# Designing a minibinder against a DUF956 family protein

The target is a DUF956 family protein from Collinsella, possibly a single domain of it. Its binding site consists mainly of strands, together with loops and a helix residue.

Target sequence: MAAKRDEGMLNAKVELAVQASVSAGVLLPRRGLLLAGERGVEFRARDGRGYIQIPWEHVGCVRVDLYGRTVRGVEFAVEDNRRFMFLVSDGVELVRLLNRRLGRAKLVPARHALSALQRK

Starting binder: MVENILRVAKRFAKKSGPKGEKEFKKFEKEFRKRSKFLSDQQQRKLFYAFLFYLMDGGKYAFFPFDLLQ

Modelled complex:
């Protein structure tokens, strides 16, 4: 029987919501919300025409873009060599949640951001 | 689910400062009042609408419950 989850909601319990933009490559970044919860992360575009669901079990790793003491964004590497880059407005809480759900081994910090932190 | 939605919405609204917190209090009052008569799907749609409303700084003039008219 096909599921009756017709809204496509990934998480029954949302734990965190942050403002985010997804990079679409050849198009301007699309503003929206990144919601994280018990099943994974879910992006909903402001205009209602963009929807991305990434269950935790599909995540190979996450590249964390640190700039100074802030997290500017996260890039999810998922199956089939697909990557989703999200620029976020409040990335520290998001990274803490990702660490809890995925484990430290799956979080890969950007070298540029780590270099900048060490120079301080 | 109602308490989960309100907890996350409160955290999100705090990032907008006192203005966001004031808007959250309005949302909370109406959401608790109406949630008894809303499906889970409708509750989640209002939740998203509120977050988008805050994200745009009230740019769209309509408080989320006005969209259910």
């Amino acid at each position: 029987m096909a599921a009756k989850r017709d809204e496509g909601m990934l998480n029954a319990k949302v734990e965190l919501a942050v403002q985010a933009s997804v990079s679409a490559g050849v198009l301007l970044p699309r503003r929206g919300l990144l919601l994280a919860g018990e099943r994974g992360v879910e992006f909903r575009a402001r205009d209602g025409r963009g929807y991305i669901q990434i269950p935790w079990e599909h995540v190979g790793c996450v590249r964390v873009d640190l700039y100074g003491r802030t997290v500017r964004g996260v890039e999810f590497a998922v199956e089939d060599n697909r990557r989703f880059m999200f620029l976020v407005s409040d990335g520290v809480e998001l990274v803490r949640l990702l660490n809890r759900r995925l484990g430290r081994a799956k979080l890969v910090p950007a070298r540029h951001a780590l270099s900048a932190l060490q120079r301080k | 689910m109602v308490e989960n939605i309100l907890r996350v919405a409160k955290r999100f609204a705090k990032k907008s400062g006192p203005k966001g917190e004031k808007e959250f209090k309005k949302f909370e009052k109406e959401f608790r009042k109406r949630s008894k008569f809303l499906s889970d799907q409708q509750q989640r749609k209002l939740f998203y609408a509120f977050l988008f409303y805050l994200m745009d700084g009230g740019k769209y003039a309509f408080f989320p419950f006005d969209l259910l008219q």

The 69-residue binder meets the target through helices 1 and 3. All structures and binding effects here are computed predictions, not experimental observations. Each variant is compared with the parent sequence, the best design so far. Residues belong to the binder unless marked as the target's.

## Helix 3 and the target strands

Variant 1 makes the mutations L38Y, Y48W and F63S. In helix 3, Y48 rests against target L35 and R44, while loop residues L38 and F63 make no lasting target contact. The combination is predicted to improve binding and becomes the parent sequence. W48 keeps the old partners and adds target L33 and E42, suggesting that its larger ring covers the strands better.

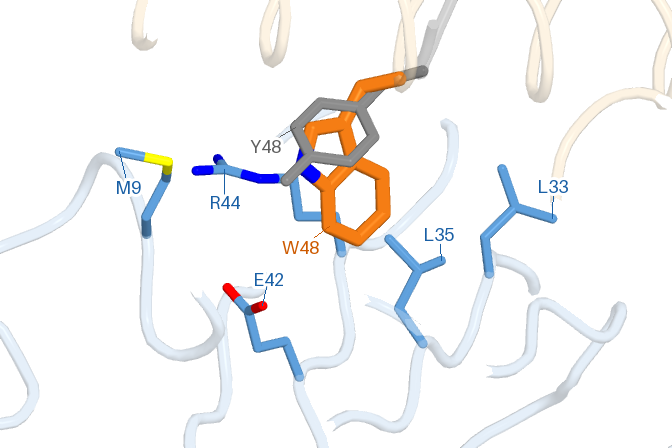
Y48W near target L33, L35, E42 and R44, with the old side chain gray, the new one orange and target residues blue. Only one of the repeated predictions is pictured each time, with dashes for its possible hydrogen bonds; the description keeps to bonds found in a majority of the models.

Variant 2 combines N4M, Q41F and F52Y. N4, in helix 1, touches target K13 and hydrogen-bonds to the backbone of target V14. In helix 3, Q41 grazes target M9, and F52 contacts target G32, L33 and R44 through R46. These mutations are predicted to impair binding greatly. M4 loses the hydrogen bond, F41 brushes target D6, and Y52 loses target G32 and A45, perhaps because its hydroxyl fits poorly.

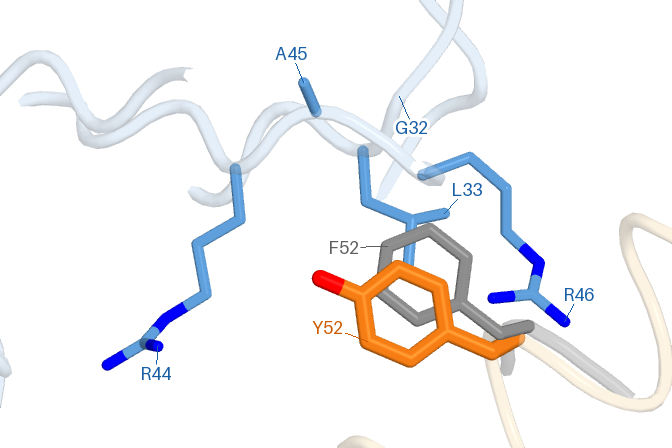
F52Y beside target G32, L33, R44, A45 and R46.

Variant 3 pairs F47Y with the reversions Y38L and W48Y. Y38 lies outside the interface, while F47 touches target V14 and L35 beside W48's patch. Binding is predicted to be much impaired. Y47 only skims target V14, and Y48 loses target L33 and E42 despite hydrogen-bonding to target R44. V8 also leaves target L16, so reduced nonpolar packing is a likely cause.

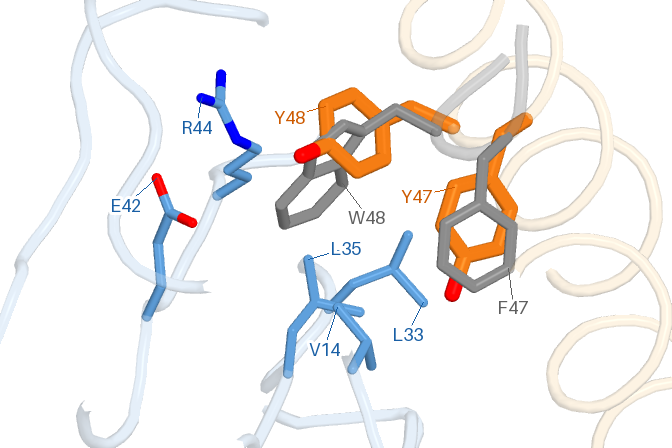
W48Y and F47Y with target V14, L33, L35, E42 and R44.

Variant 4 joins N4M and F52Y with M55Q. Besides N4's backbone bond and F52's packing, this involves M55, in helix 3 against target Q19, R31, G32, L33 and R46. The set is predicted to impair binding severely. No reliable bound arrangement emerges, though polar glutamine may be a poor substitute for methionine beside target L33.

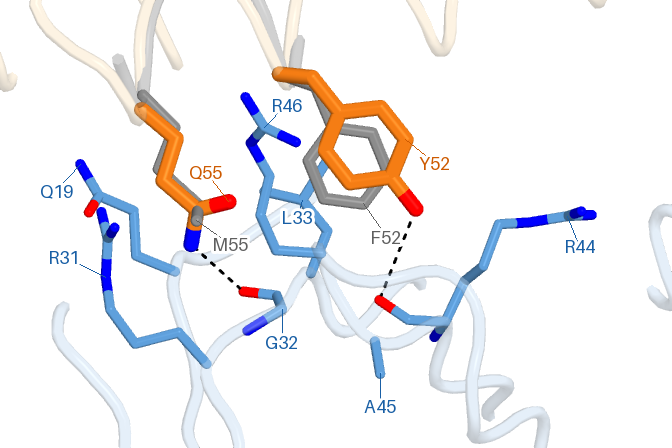
F52Y and M55Q near target Q19, R31, L33 and R46.

## Contacts across helices 1 and 3

Variant 5 introduces V8S, R44E and L51A. V8 lies along target V14 through L16, and L51 meets target L35. Binder R44 touches target M9 and hydrogen-bonds to the target backbone at N11 and A12. A large impairment of binding is predicted, and the binder cannot be placed reliably. Smaller side chains plausibly sacrifice packing, and glutamate cannot replace arginine as a hydrogen-bond donor.

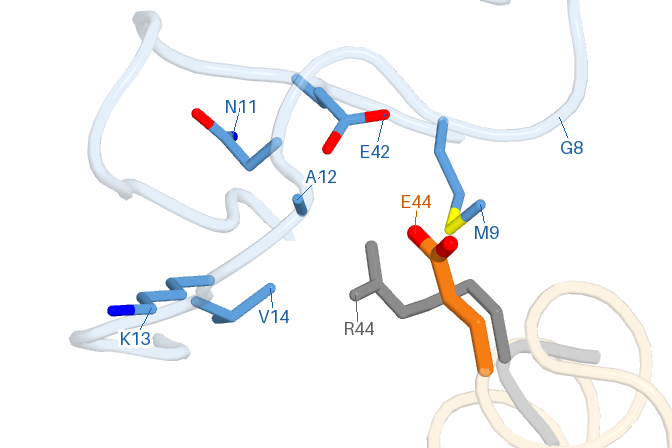
R44E, overlaid on the parent's pose, near target M9, N11 and A12.

Variant 6 applies W48Y, F52L and M55A to residues that all contact target L33. It is predicted to impair binding sharply. Y48 retains target L35 and R44, L52 target L33 and R46, and A55 only target Q19. The smaller side chains probably cover too little of the site.

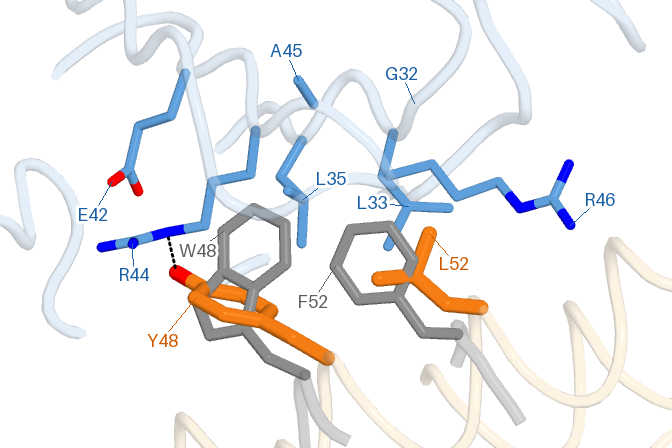
W48Y and F52L against target L33, L35, R44 and R46.

Variant 7 alters helix 1 with N4Y, F12Q and K15H. N4 bonds to the target backbone, F12 covers target A17 through Q19 and L33, and K15 forms salt bridges with target D90 and E93. Predicted binding is greatly impaired, with no dependable placement. Losing both an aromatic ring and a full positive charge could explain this.

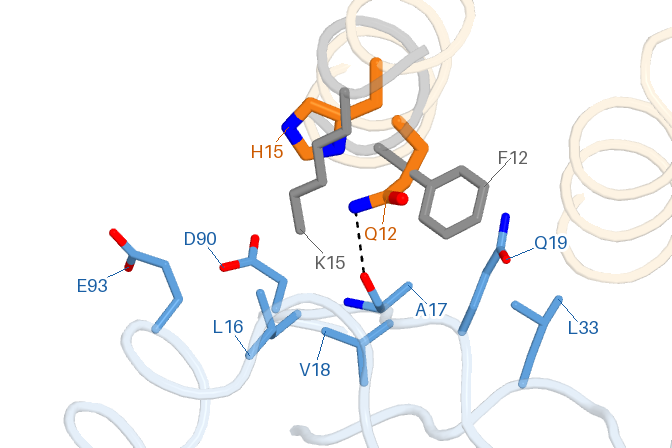
F12Q and K15H near target A17, L33, D90 and E93.

Variant 8 carries R11E, D40H and D56T. R11 pairs with target E93 and bonds to the backbone of target E15, D40 grazes target M9, and D56 pairs with target R46. The changes are predicted to impair binding. None of the replacements holds a target contact, which points to the lost salt bridges.

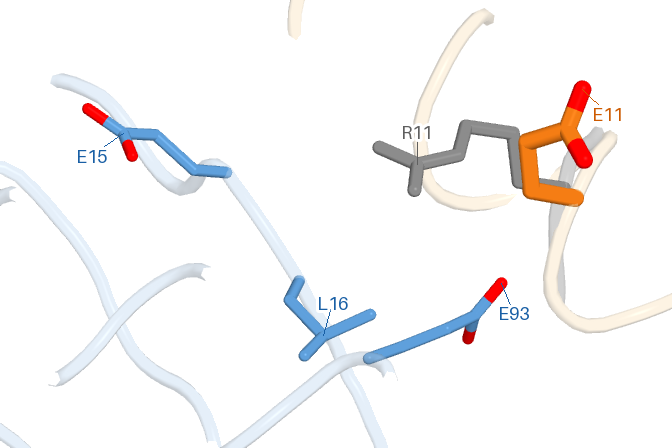
R11E beside target E15, L16 and E93.

Variant 9 combines R11K, S35A and W48Y. R11 engages target E15 and E93, W48 covers its strand patch, and S35, in helix 2, has no regular target partner. This is predicted to impair binding strongly. K11 keeps the salt bridge but not the backbone bond, Y48 covers less, and binder R44 loses its bond to target N11. These losses may add up.

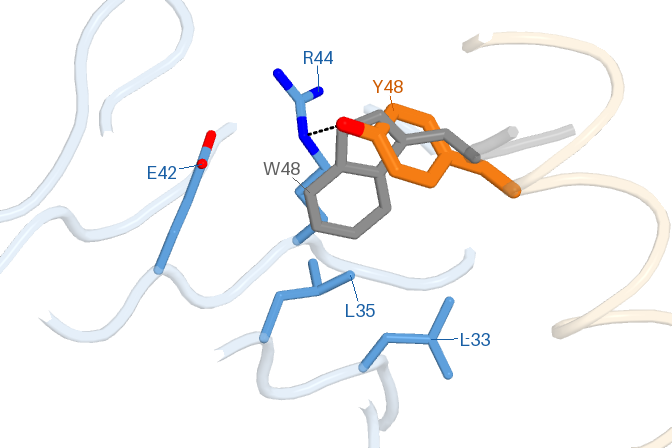
W48Y with target L33, L35, E42 and R44.

Variant 10 makes F12Y, L51I and M55V. F12 and M55 both contact target Q19 and L33, while L51 touches target L35. Binding is expected to be severely impaired, and the bound position is uncertain. Isoleucine and valine branch near the backbone, which may suit neither the helix nor its packing.

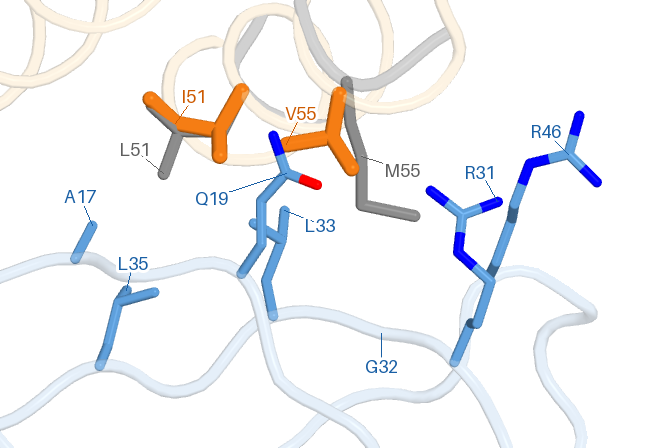
M55V and L51I, overlaid on the parent's pose, near target Q19, L33 and L35.

## The middle of helix 3 and its surroundings

Variant 11 brings together W48Y, F52L and S63F. W48 and F52 share target L33 and R44, while S63 is off the interface. The variant is predicted to impair binding. Y48 hydrogen-bonds to target E42 but leaves target L33, and L52 loses target G32, R44 and A45. The penalty is milder than in variant 6, possibly because M55 remains.

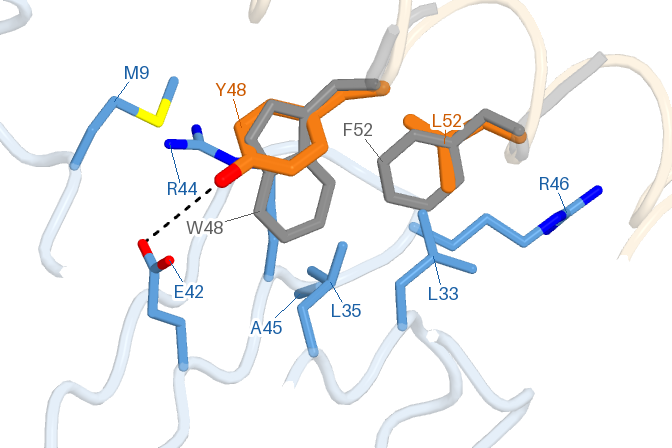
W48Y and F52L near target L33, E42, R44 and R46.

Variant 12 contains G20I in helix 2, with L46V and W48Y in helix 3. Of the original residues, only W48 consistently touches the target. The prediction is impaired binding. I20 and V46 gain no partners, while Y48 loses target L33 and E42, supporting a preference for tryptophan.

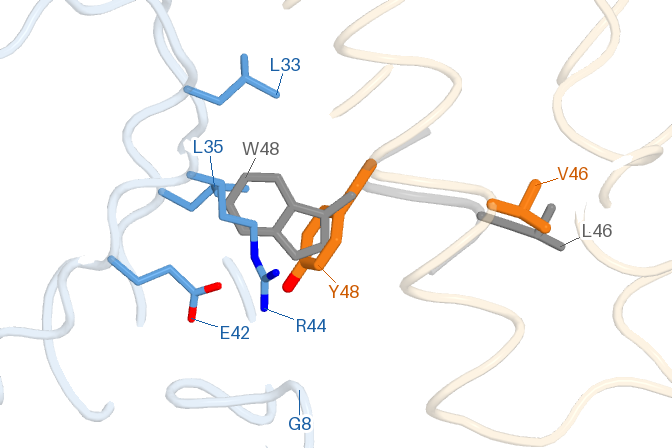
W48Y and L46V with target L33, L35, E42 and R44.

Variant 13 combines F47M, W48Y and L67V. F47 touches target V14 and shares target L35 with W48, while L67, in helix 4, has no stable target contact. Together they are predicted to impair binding greatly. The modelled complex is too uncertain for contacts to explain why.

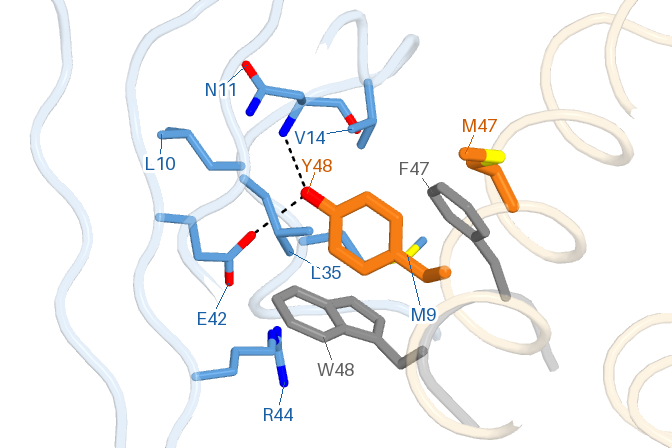
W48Y and F47M near target V14, L35, E42 and R44.

Variant 14 combines S16L, F47M and L67V. F47 touches target V14 and L35, while neither L67 nor helix 1's S16 has a stable target contact. This set is predicted to improve binding and becomes the parent sequence. Binder L16 grazes target Q19, M47 keeps only target V14, V67 stays off the interface, and V8 loses target L16. These contacts do not explain the gain, although the contrast with variant 13 suggests that W48, binder L16 or both matter.

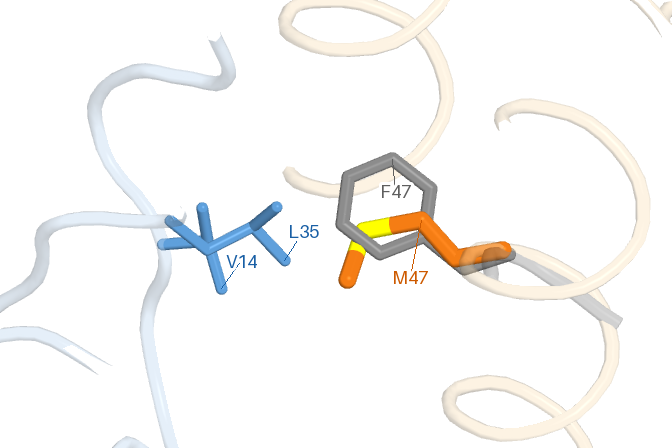
F47M beside target V14 and L35.

## Helix 1 and the interface edges

Variant 15 introduces R11F, M47A and L51W, at residues contacting target E93, V14 and L35, respectively. It is predicted to impair binding heavily. F11 trades the salt bridge for target A17, A47 loses contact, and W51 meets target M9 and L33. The binder shifts, perhaps to accommodate the tryptophan, and V8, F12 and K15 each lose some packing.

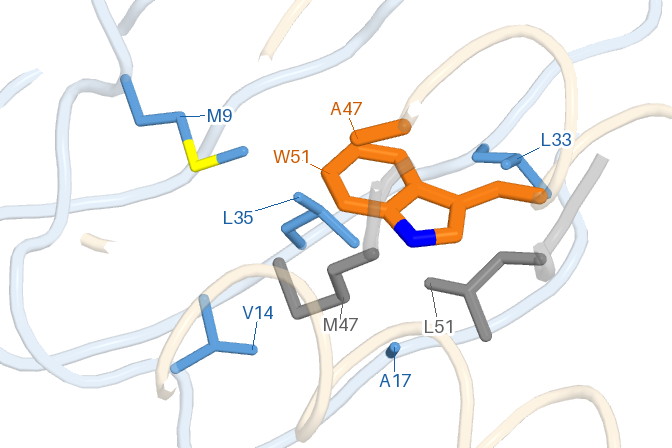
L51W and M47A near target M9, V14, L33 and L35.

Variant 16 makes N4V, F12Y and L16M. N4 bonds to the backbone of target V14, F12 covers target A17 through Q19 and L33, and binder L16 skims target Q19. Greatly impaired binding is predicted. V4 touches target A12 instead, Y12 hydrogen-bonds to target Q19 but loses target V18, and M16 remains marginal. R11 and binder R44 gain other contacts, but R11's salt bridge and some V8 and K15 packing disappear, suggesting that helix 1 sits less well.

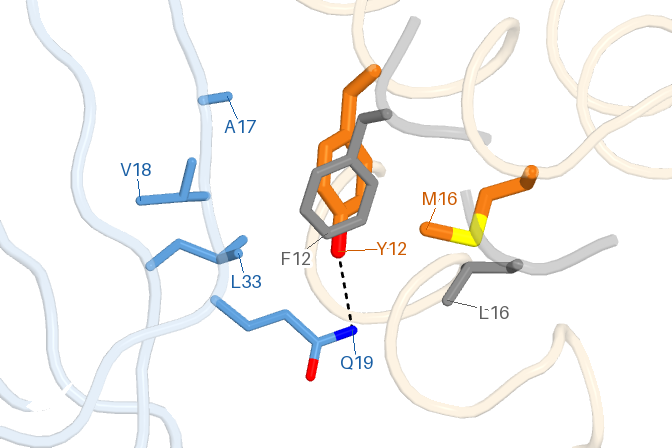
F12Y and L16M with target A17, V18, Q19 and L33.

Variant 17 carries R11Q, F12L and F52H. R11 pairs with target E93, and both phenylalanines contact target L33. The mutations are predicted to impair binding severely, leaving no trustworthy bound structure. Loss of charge and broad nonpolar rings is a plausible cause.

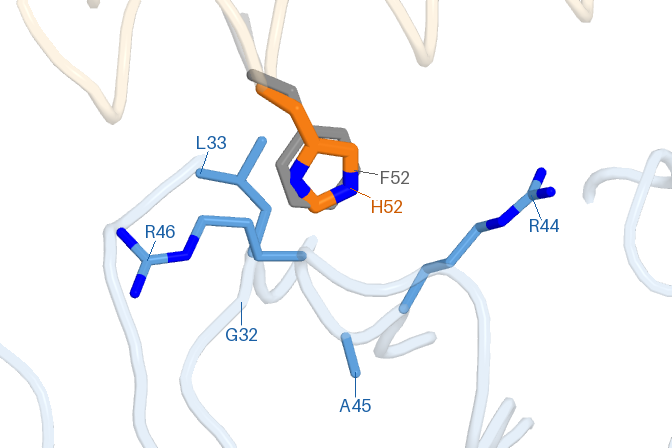
F52H near target G32, L33, R44, A45 and R46.

Variant 18 joins Q41K, W48Y and Y60F. Q41 touches target D6, W48 covers its strand patch, and loop residue Y60 brushes target R46. Binding is predicted to be impaired. K41 gains a salt bridge with target D6, K41 and Y48 touch target M9, and F60 changes little. Binder R44 adds target A12, and L51 moves from target L35 to L33. Y48 hydrogen-bonds to target E42 but again loses target L33, so the additions apparently cannot replace tryptophan's packing.

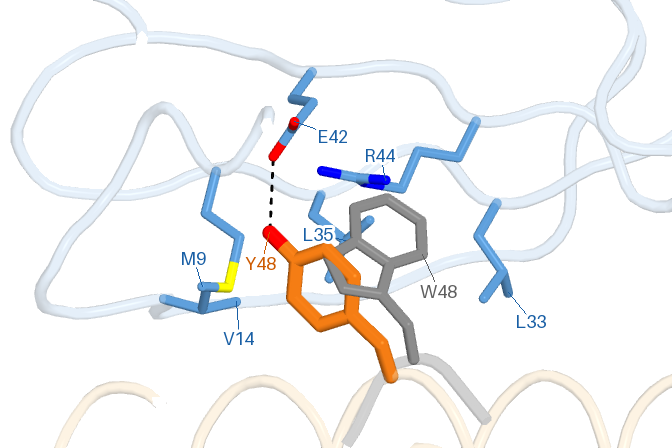
W48Y beside target M9, L33, L35, E42 and R44.

## The whole interface

The best design is variant 14, which carries S16L, L38Y, F47M, Y48W, F63S and L67V and is predicted to bind far better than the start.

Final sequence: MVENILRVAKRFAKKLGPKGEKEFKKFEKEFRKRSKFYSDQQQRKLMWAFLFYLMDGGKYAFSPFDVLQ

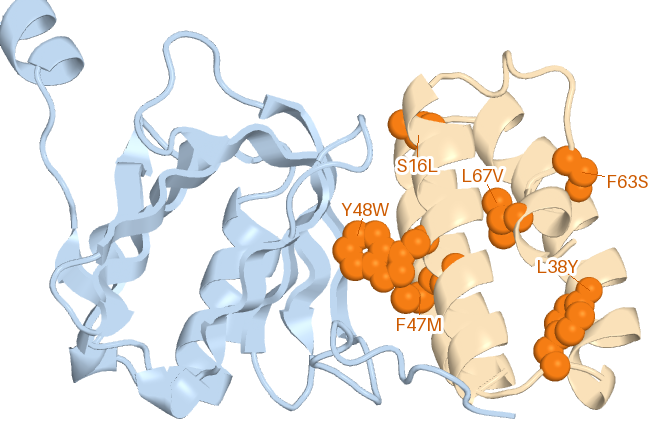
The final complex, with the target pale blue, the binder pale orange and side chains differing from the start as orange spheres.

Because mutations come in groups, preferences at single positions are inferences. The predictions favor broad nonpolar side chains around target L33: F12, W48, F52 and M55, supported by V8 and L51. Position 47 accepts methionine or phenylalanine. Tryptophan at 48 has the most consistent support, since every variant restoring tyrosine has weaker predicted binding.

Around this core, the predictions favor N4 and binder R44 for hydrogen bonds to the target backbone, positive R11 and K15 facing target D90 and E93, and negative D56 facing target R46. They disfavor shrinking the core residues, adding hydroxyls to F12 or F52, placing tryptophan at 51, and removing those charge pairs.